A minibinder for a LysR family transcriptional regulator

The target is a LysR family transcriptional regulator, with this sequence: MSPSKTPPARPQTPIRPRVKVWFEAVGGYSFGFGLIAILQAVDRAGSIKQAAGVLGQSYRHIWGRIKAAEHALGHPLVETQVGGQGANRSGLTESARQLISEFLTMRDRMVQVMEDEFAPPPGQGPSPGGTGLDPEQTKGQEPTV

Our starting binder is: MSDAKKFLRAQKRFARENEAKVVGQNASSLSEEEIEELLSKGEKVSVEFESPKGKVKLELEPE

Predicted complex (target, then binder):
């Protein structure tokens, strides 16, 4: 077949760059942004049940993911406040806050590298809330989690 | 600049800036031309790094 016809100014299929970040614990457990998003939702909502609602997932699924992570990491990530002040309040442990901070710091650095290389020209990129990459490409697609 | 060249630059920058090691993926050894060939076939290209804090996968997927 003859390639004599030069195509228009669209020679190639658009490419979607992706960055996937995950941490690995001793024993092979790993987690990515999906767990981080769950923990952040719990922190903002004040309960696992409300966090599940915000995430559009079942309470049991979210609870199960939190418990699996705690088991694998060997320390709590979510704790319920008891002792007479809004006894149904759930919050993050200090270990969970540190984990989130370390994960997001690493992810932001990696995303910045890809954004620097693949971002559209200034003024055409996504809003500042997006990094120019599509992080939702990692939803439910993290390795092992 | 081609997407393959951008990807190679991102790889090198990832490794250098994060003192990360390439693990588990083949794309880190590919030339610009090899990456372009894979993308033209509609295949994704990826490379995986390991650093002291975690793992990262960089990926280009043709749409």
């Amino acid at each position: 077949m003859s390639p004599s016809k030069t195509p228009p100014a669209r020679p190639q299929t658009p490419i979607r760059p992706r960055v996937k970040v995950w941490f690995e614990a001793v024993g092979g457990y790993s987690f990515g942004f999906g767990l981080i998003a769950i923990l952040q939702a719990v922190d903002r909502a004040g309960s696992i049940k409300q966090a599940a609602g915000v995430l559009g997932q079942s309470y049991r699924h979210i609870w199960g993911r939190i418990k699996a992570a705690e088991h694998a990491l060997g320390h709590p990530l979510v704790e319920t406040q008891v002792g007479g002040q809004g006894a149904n309040r759930s919050g993050l442990t200090e270990s969970a806050r540190q984990l989130i901070s370390e994960f997001l710091t690493m992810r932001d650095r990696m995303v910045q590298v890809m954004e620097d290389e693949f971002a559209p020209p200034p003024g055409q990129g996504p809003s500042p809330g997006g990094t120019g990459l599509d992080p939702e490409q990692t939803k439910g697609q993290e390795p092992t989690v | 600049m081609s997407d393959a060249k951008k990807f190679l630059r991102a790889q090198k920058r990832f490794a250098r800036e994060n003192e990360a090691k390439v693990v588990g993926q083949n794309a880190s050894s590919l030339s610009e031309e090899e990456i372009e060939e894979l993308l033209s076939k509609g295949e994704k290209v990826s490379v995986e790094f390991e650093s002291p804090k975690g793992k990262v996968k960089l990926e280009l997927e043709p749409e």

All structures and binding effects here are computed estimates, and it would take experiments to confirm them.

The first candidate changes the binder's lysine 6 to arginine and glutamate 63 to glutamine. Computed binding goes up. In the binder's first helix, Arg6 stays against target Phe118 and adds a hydrogen bond to the backbone of target Glu117. At the binder's tail, Gln63 keeps a backbone bond to target Pro14 but gives up a salt bridge to target Arg16. The new hydrogen bond may outweigh that loss, though we cannot separate the substitutions. Both enter the baseline, the best design so far, on which we build.

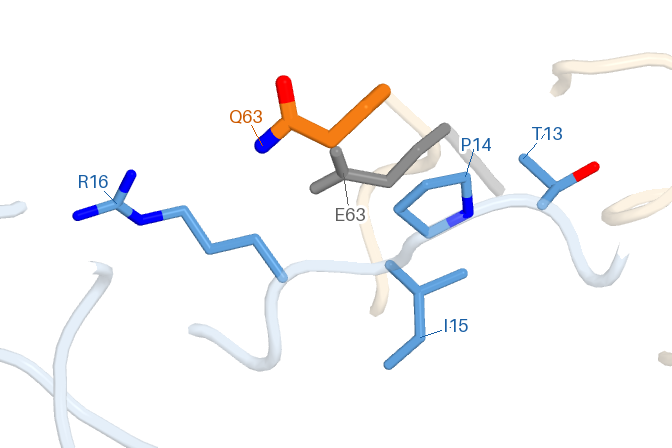
Glutamate 63 to glutamine, with the old side chain gray, the new one orange, and target Thr13, Pro14, Ile15 and Arg16 blue. Dashes in these pictures mark polar contacts in a single prediction; some don't hold up in repeat predictions, and the text doesn't count them.

Next come phenylalanine 14 to leucine and lysine 55 to proline. Computed binding goes down sharply, and no reliable complex emerges. In the baseline, binder Phe14 touches target Met110, while Lys55, on the binder's third strand, makes a backbone hydrogen bond with target Trp22 and a salt bridge with target Glu24. Proline has neither an amide hydrogen nor a charge, so disrupted strand pairing is a plausible cause.

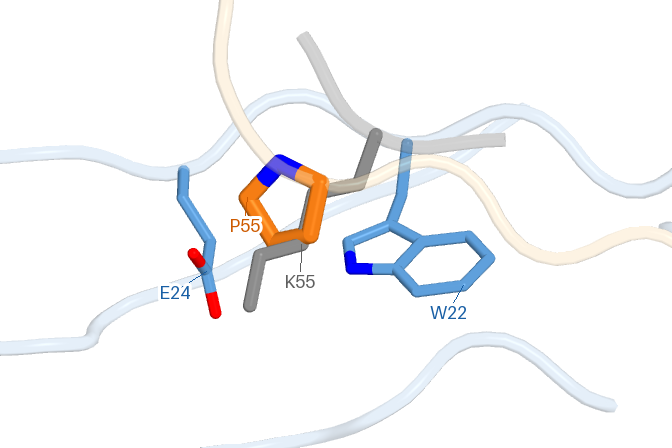
Lysine 55 to proline, overlaid on the baseline pose beside target Trp22 and Glu24.

Further along that strand, we change lysine 57 to methionine, and computed binding holds level. The backbone bond to target Lys20 survives, as does contact with target Trp22, suggesting that the positive charge is dispensable. We keep the baseline.

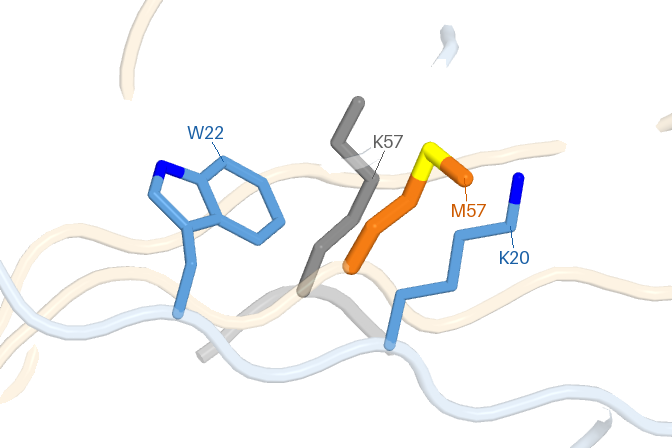
Lysine 57 to methionine, beside target Lys20 and Trp22.

With glutamate 17 to histidine and valine 56 to arginine, computed binding goes far down. There is no dependable structure to inspect. In the baseline, however, binder Glu17 only grazes target Val113, whereas binder Val56 nestles against target Val21 and Met110. A long, charged arginine probably suits that greasy patch poorly.

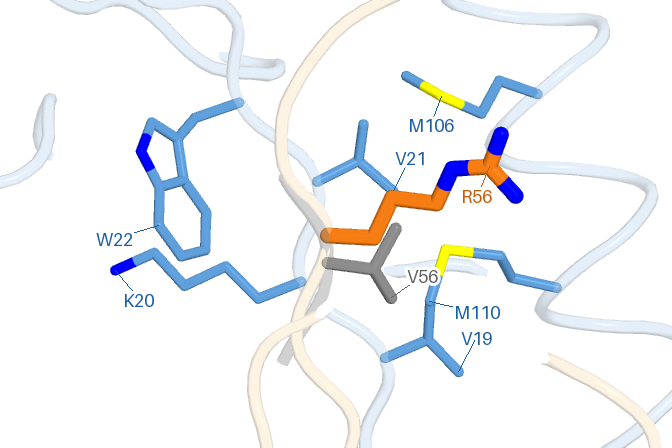
Valine 56 to arginine, with target residues including Val21, Met106 and Met110.

Now take leucine 60 to tryptophan, also on the third strand. Computed binding drops steeply, leaving the binder's placement uncertain. The leucine lies against target Pro17 and Phe118. Tryptophan is hydrophobic too, so the likely trouble is fitting its bulky rings into that space.

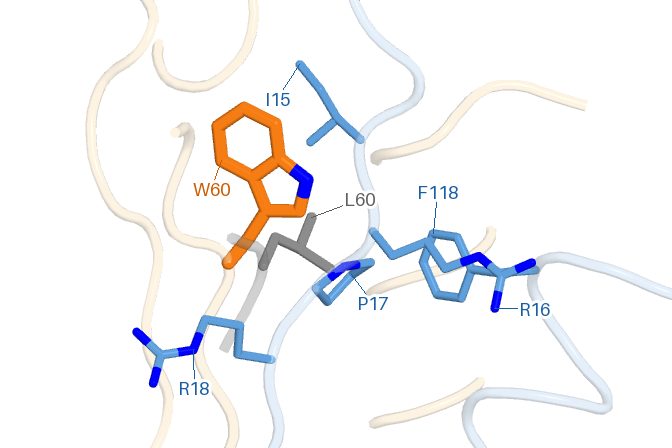
Leucine 60 to tryptophan, near target Ile15, Pro17 and Phe118.

Combining glutamate 33 to lysine with proline 62 to threonine sends computed binding down. Position 33, in the binder's second helix, has no lasting contact with the target either way. Binder Thr62 leans on target Ile15, which the proline only brushed, but binder Gln63 loses its packing against target Pro14. Perhaps proline helps orient the tail, although the distant charge reversal could also matter.

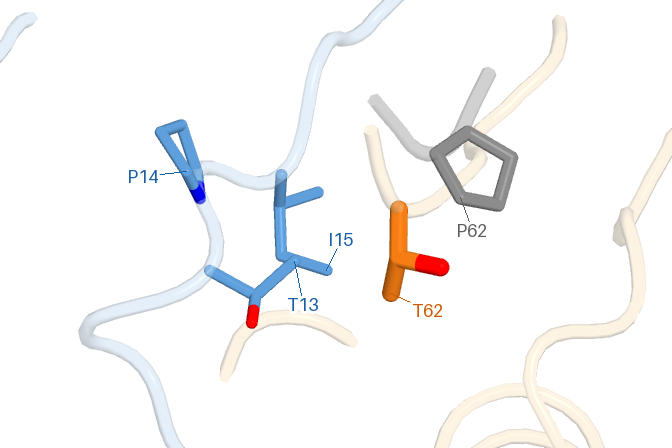
Proline 62 to threonine, beside target Thr13, Pro14 and Ile15.

Back in the first helix, we try phenylalanine 7 to glutamine. Computed binding goes down a long way. The ring had rested on target Met114, and with a polar amide in its place, no convincing bound arrangement appears. This position seems to need a nonpolar side chain.

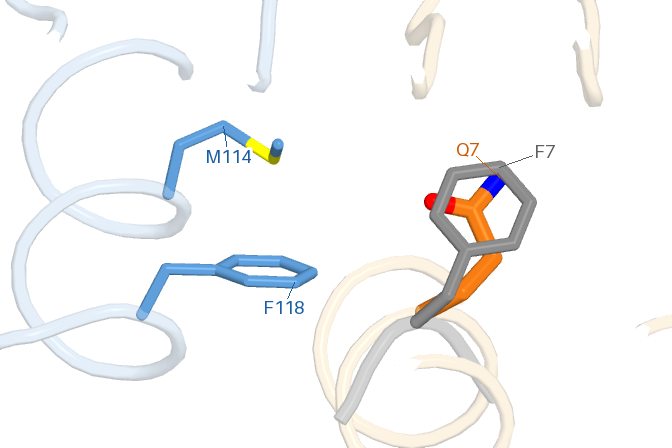
Phenylalanine 7 to glutamine, near target Met114 and Phe118.

Asparagine 18 to glutamine leaves computed binding essentially unchanged. Binder Asn18 hydrogen-bonds to target Arg109 and touches target Met110. The longer glutamine lets go of both interactions, while target Arg109 gains a salt bridge with binder Glu17 and a like-charged neighbor in binder Arg13. These effects may roughly cancel, and asparagine stays.

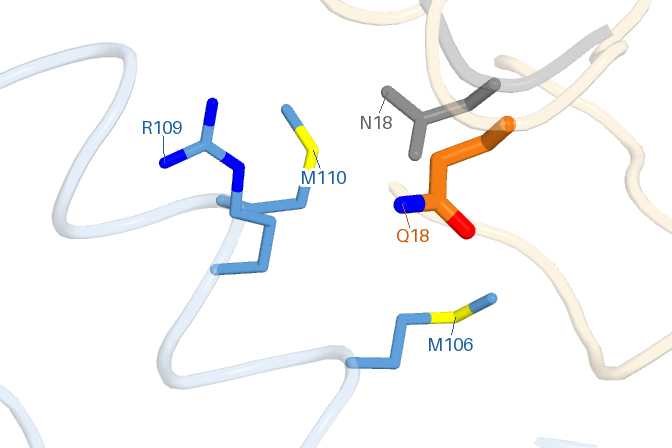
Asparagine 18 to glutamine, with target Met106, Arg109 and Met110.

Our next candidate pairs glutamate 48 to isoleucine with lysine 53 to proline. Here computed binding goes up. On the binder's second strand, position 48 still meets target Trp22, now with a hydrophobic side chain suited to the ring. In the following loop, binder Lys53 had touched target Met106 and sat near the positive target Arg109. Proline removes that likely repulsion and settles against target Phe23. Either substitution could be responsible, and both join the baseline.

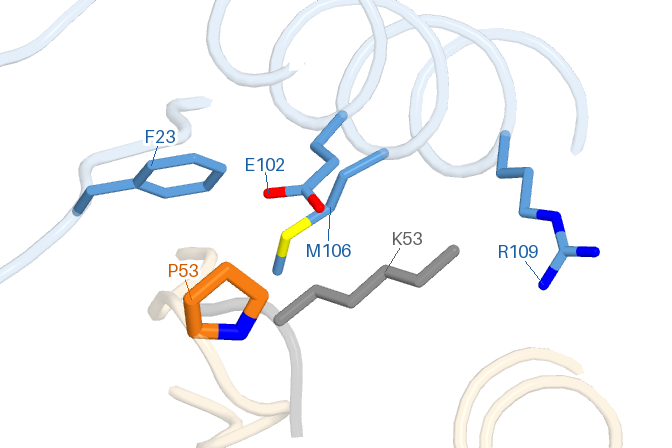
Lysine 53 to proline, among target Phe23, Glu102, Met106 and Arg109.

When we change lysine 55 to phenylalanine and valine 56 to methionine, computed binding goes down. Binder Phe55 preserves the backbone bond to target Trp22 but cannot form the salt bridge to target Glu24. Binder Met56 reaches the same partners as valine, while binder Leu58 loses touch with target Val19. The missing charge, the added bulk or both may be the cost.

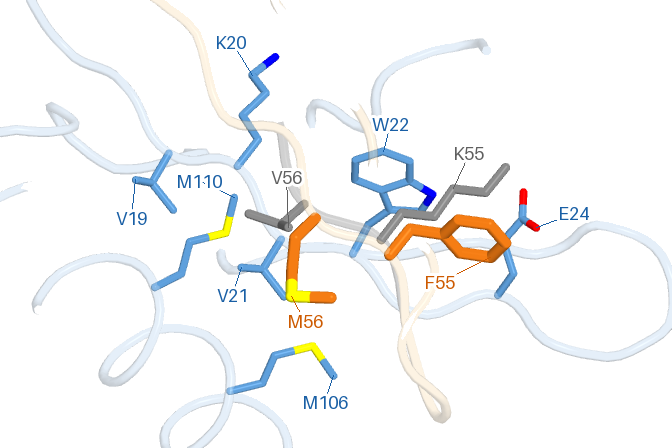
Lysine 55 to phenylalanine and valine 56 to methionine, near target Val19, Val21, Trp22, Glu24 and Met110.

Consider lysine 55 to asparagine together with leucine 60 to histidine. Computed binding falls heavily. Again the salt bridge to target Glu24 disappears. Binder His60 still meets target Pro17 and Phe118, but puts a polar ring among nonpolar neighbors. Elsewhere, binder Glu61 loses its backbone bond to target Arg16, and the first helix loses contact with target Ile15 and Met114. Together, the substitutions seem to loosen both ends of the strand.

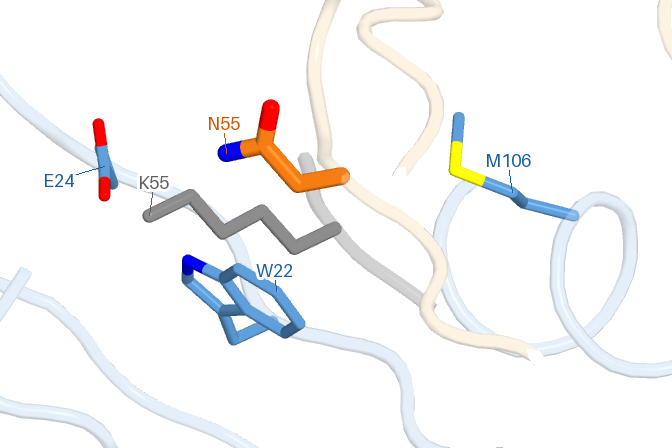
Lysine 55 to asparagine, beside target Trp22, Glu24 and Met106.

Phenylalanine 14 to valine, on its own, takes computed binding up. The ring had contacted target Met110, and the smaller valine reaches target Val113 as well. Binder Asn18 also comes against target Met110, although binder Ala10 parts from target Glu117. A compact side chain may let this stretch of helix sit more snugly. Valine is carried forward, and it strengthens our suspicion that proline 55, more than the loss of this ring, hurt the second candidate.

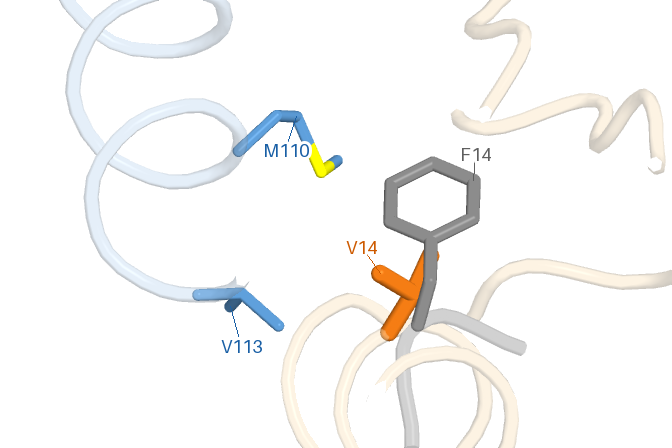
Phenylalanine 14 to valine, beside target Met110 and Val113.

For serine 51 to threonine with lysine 57 to glutamate, computed binding stays about the same. Binder Thr51 and Pro53 gain contact with target Met106, and binder Glu57 retains the backbone bond to target Lys20 and contact with target Trp22. The reversed charge yields no new salt bridge, which fits the idea that position 57 contributes mainly through its backbone. Neither substitution is kept.

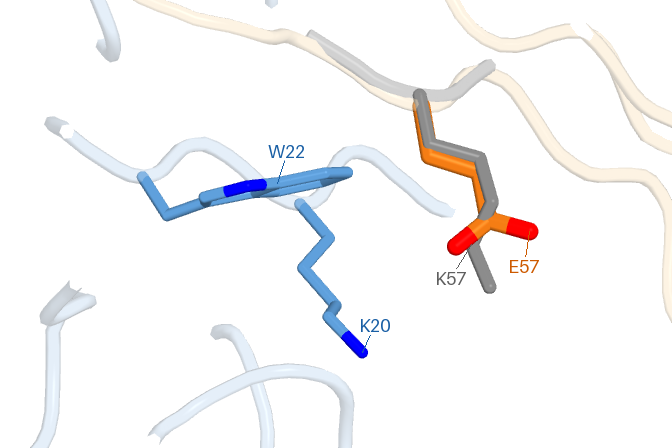
Lysine 57 to glutamate, with target Lys20 and Trp22.

We turn to phenylalanine 7 to leucine and glutamate 34 to glycine, and computed binding goes up. Binder Leu7 only skims target Met114 and Phe118, and binder position 34 makes no consistent contact before or after. Binder Ala10 regains contact with target Glu117, but the contacts do not clearly explain the gain. Unlike glutamine, leucine does keep position 7 nonpolar. The baseline takes both substitutions.

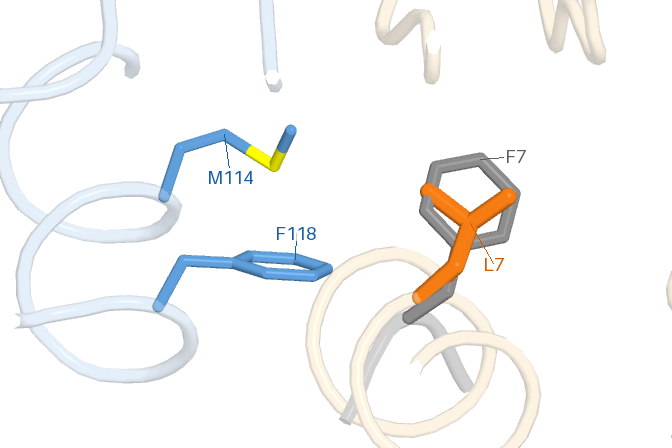
Phenylalanine 7 to leucine, near target Met114 and Phe118.

Changing leucine 60 to valine brings computed binding down. The shorter side chain still touches target Ile15 and Phe118 but no longer reaches target Pro17. Alongside tryptophan and histidine, this suggests a site that prefers a nonpolar residue of leucine's size.

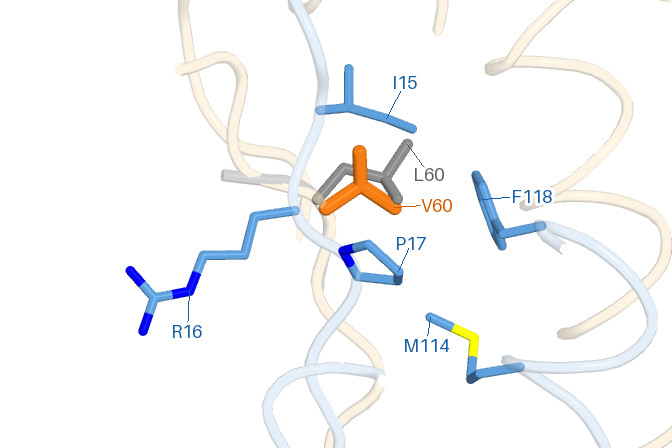
Leucine 60 to valine, among target Ile15, Pro17, Met114 and Phe118.

With glutamine 63 to leucine, computed binding hardly moves. Leucine keeps the backbone bond to target Pro14 and still lies along target Pro14, Ile15 and Arg16. It loses a hydrogen bond to that arginine, apparently at little net cost. Glutamine remains.

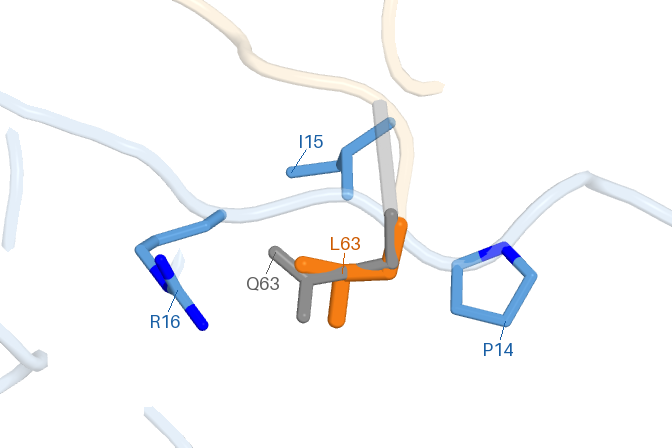
Glutamine 63 to leucine, beside target Pro14, Ile15 and Arg16.

The best design overall is therefore the fourteenth candidate, carrying Arg6, Leu7, Val14, Gly34, Ile48, Pro53 and Gln63. Its computed binding is far above that of the start, and its complex is predicted with confidence. Its sequence is: MSDAKRLLRAQKRVARENEAKVVGQNASSLSEEGIEELLSKGEKVSVIFESPPGKVKLELEPQ

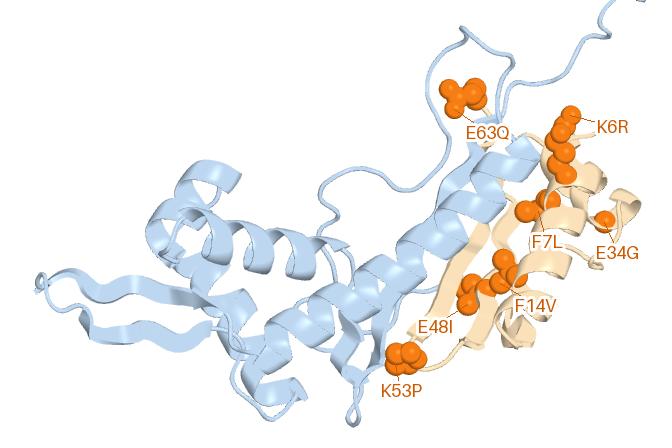
The whole final complex, with the target pale blue, the binder pale orange and side chains that differ from the start as orange spheres.

So what does this target want? The predictions favor a binder strand that pairs with its own, with the backbones of binder positions 55, 57, 59 and 61 bonded to target Trp22, Lys20, Arg18 and Arg16. Between them, binder Val56, Leu58 and Leu60 cover a hydrophobic surface running from target Val21 and Met110 to target Pro17 and Phe118. At the ends, binder Lys55 and Glu61 meet opposite charges on target Glu24 and Arg18. The side chains at binder positions 57 and 63 look more forgiving.

On the binder's first helix, the predictions favor modest nonpolar residues at 7 and 14, with arginines at 6, 9 and 13 facing target Asp116 and Glu117. They also favor binder Ile48 and Pro53, tested only as a pair, against target Trp22 and Phe23. They argue against glutamine at binder position 7 and a larger or smaller residue at 60. With less certainty, because these substitutions came in pairs, they also argue against a polar residue at 60, extra length or charge at 56, and replacing the lysine at 55, especially with a proline that could break the pairing.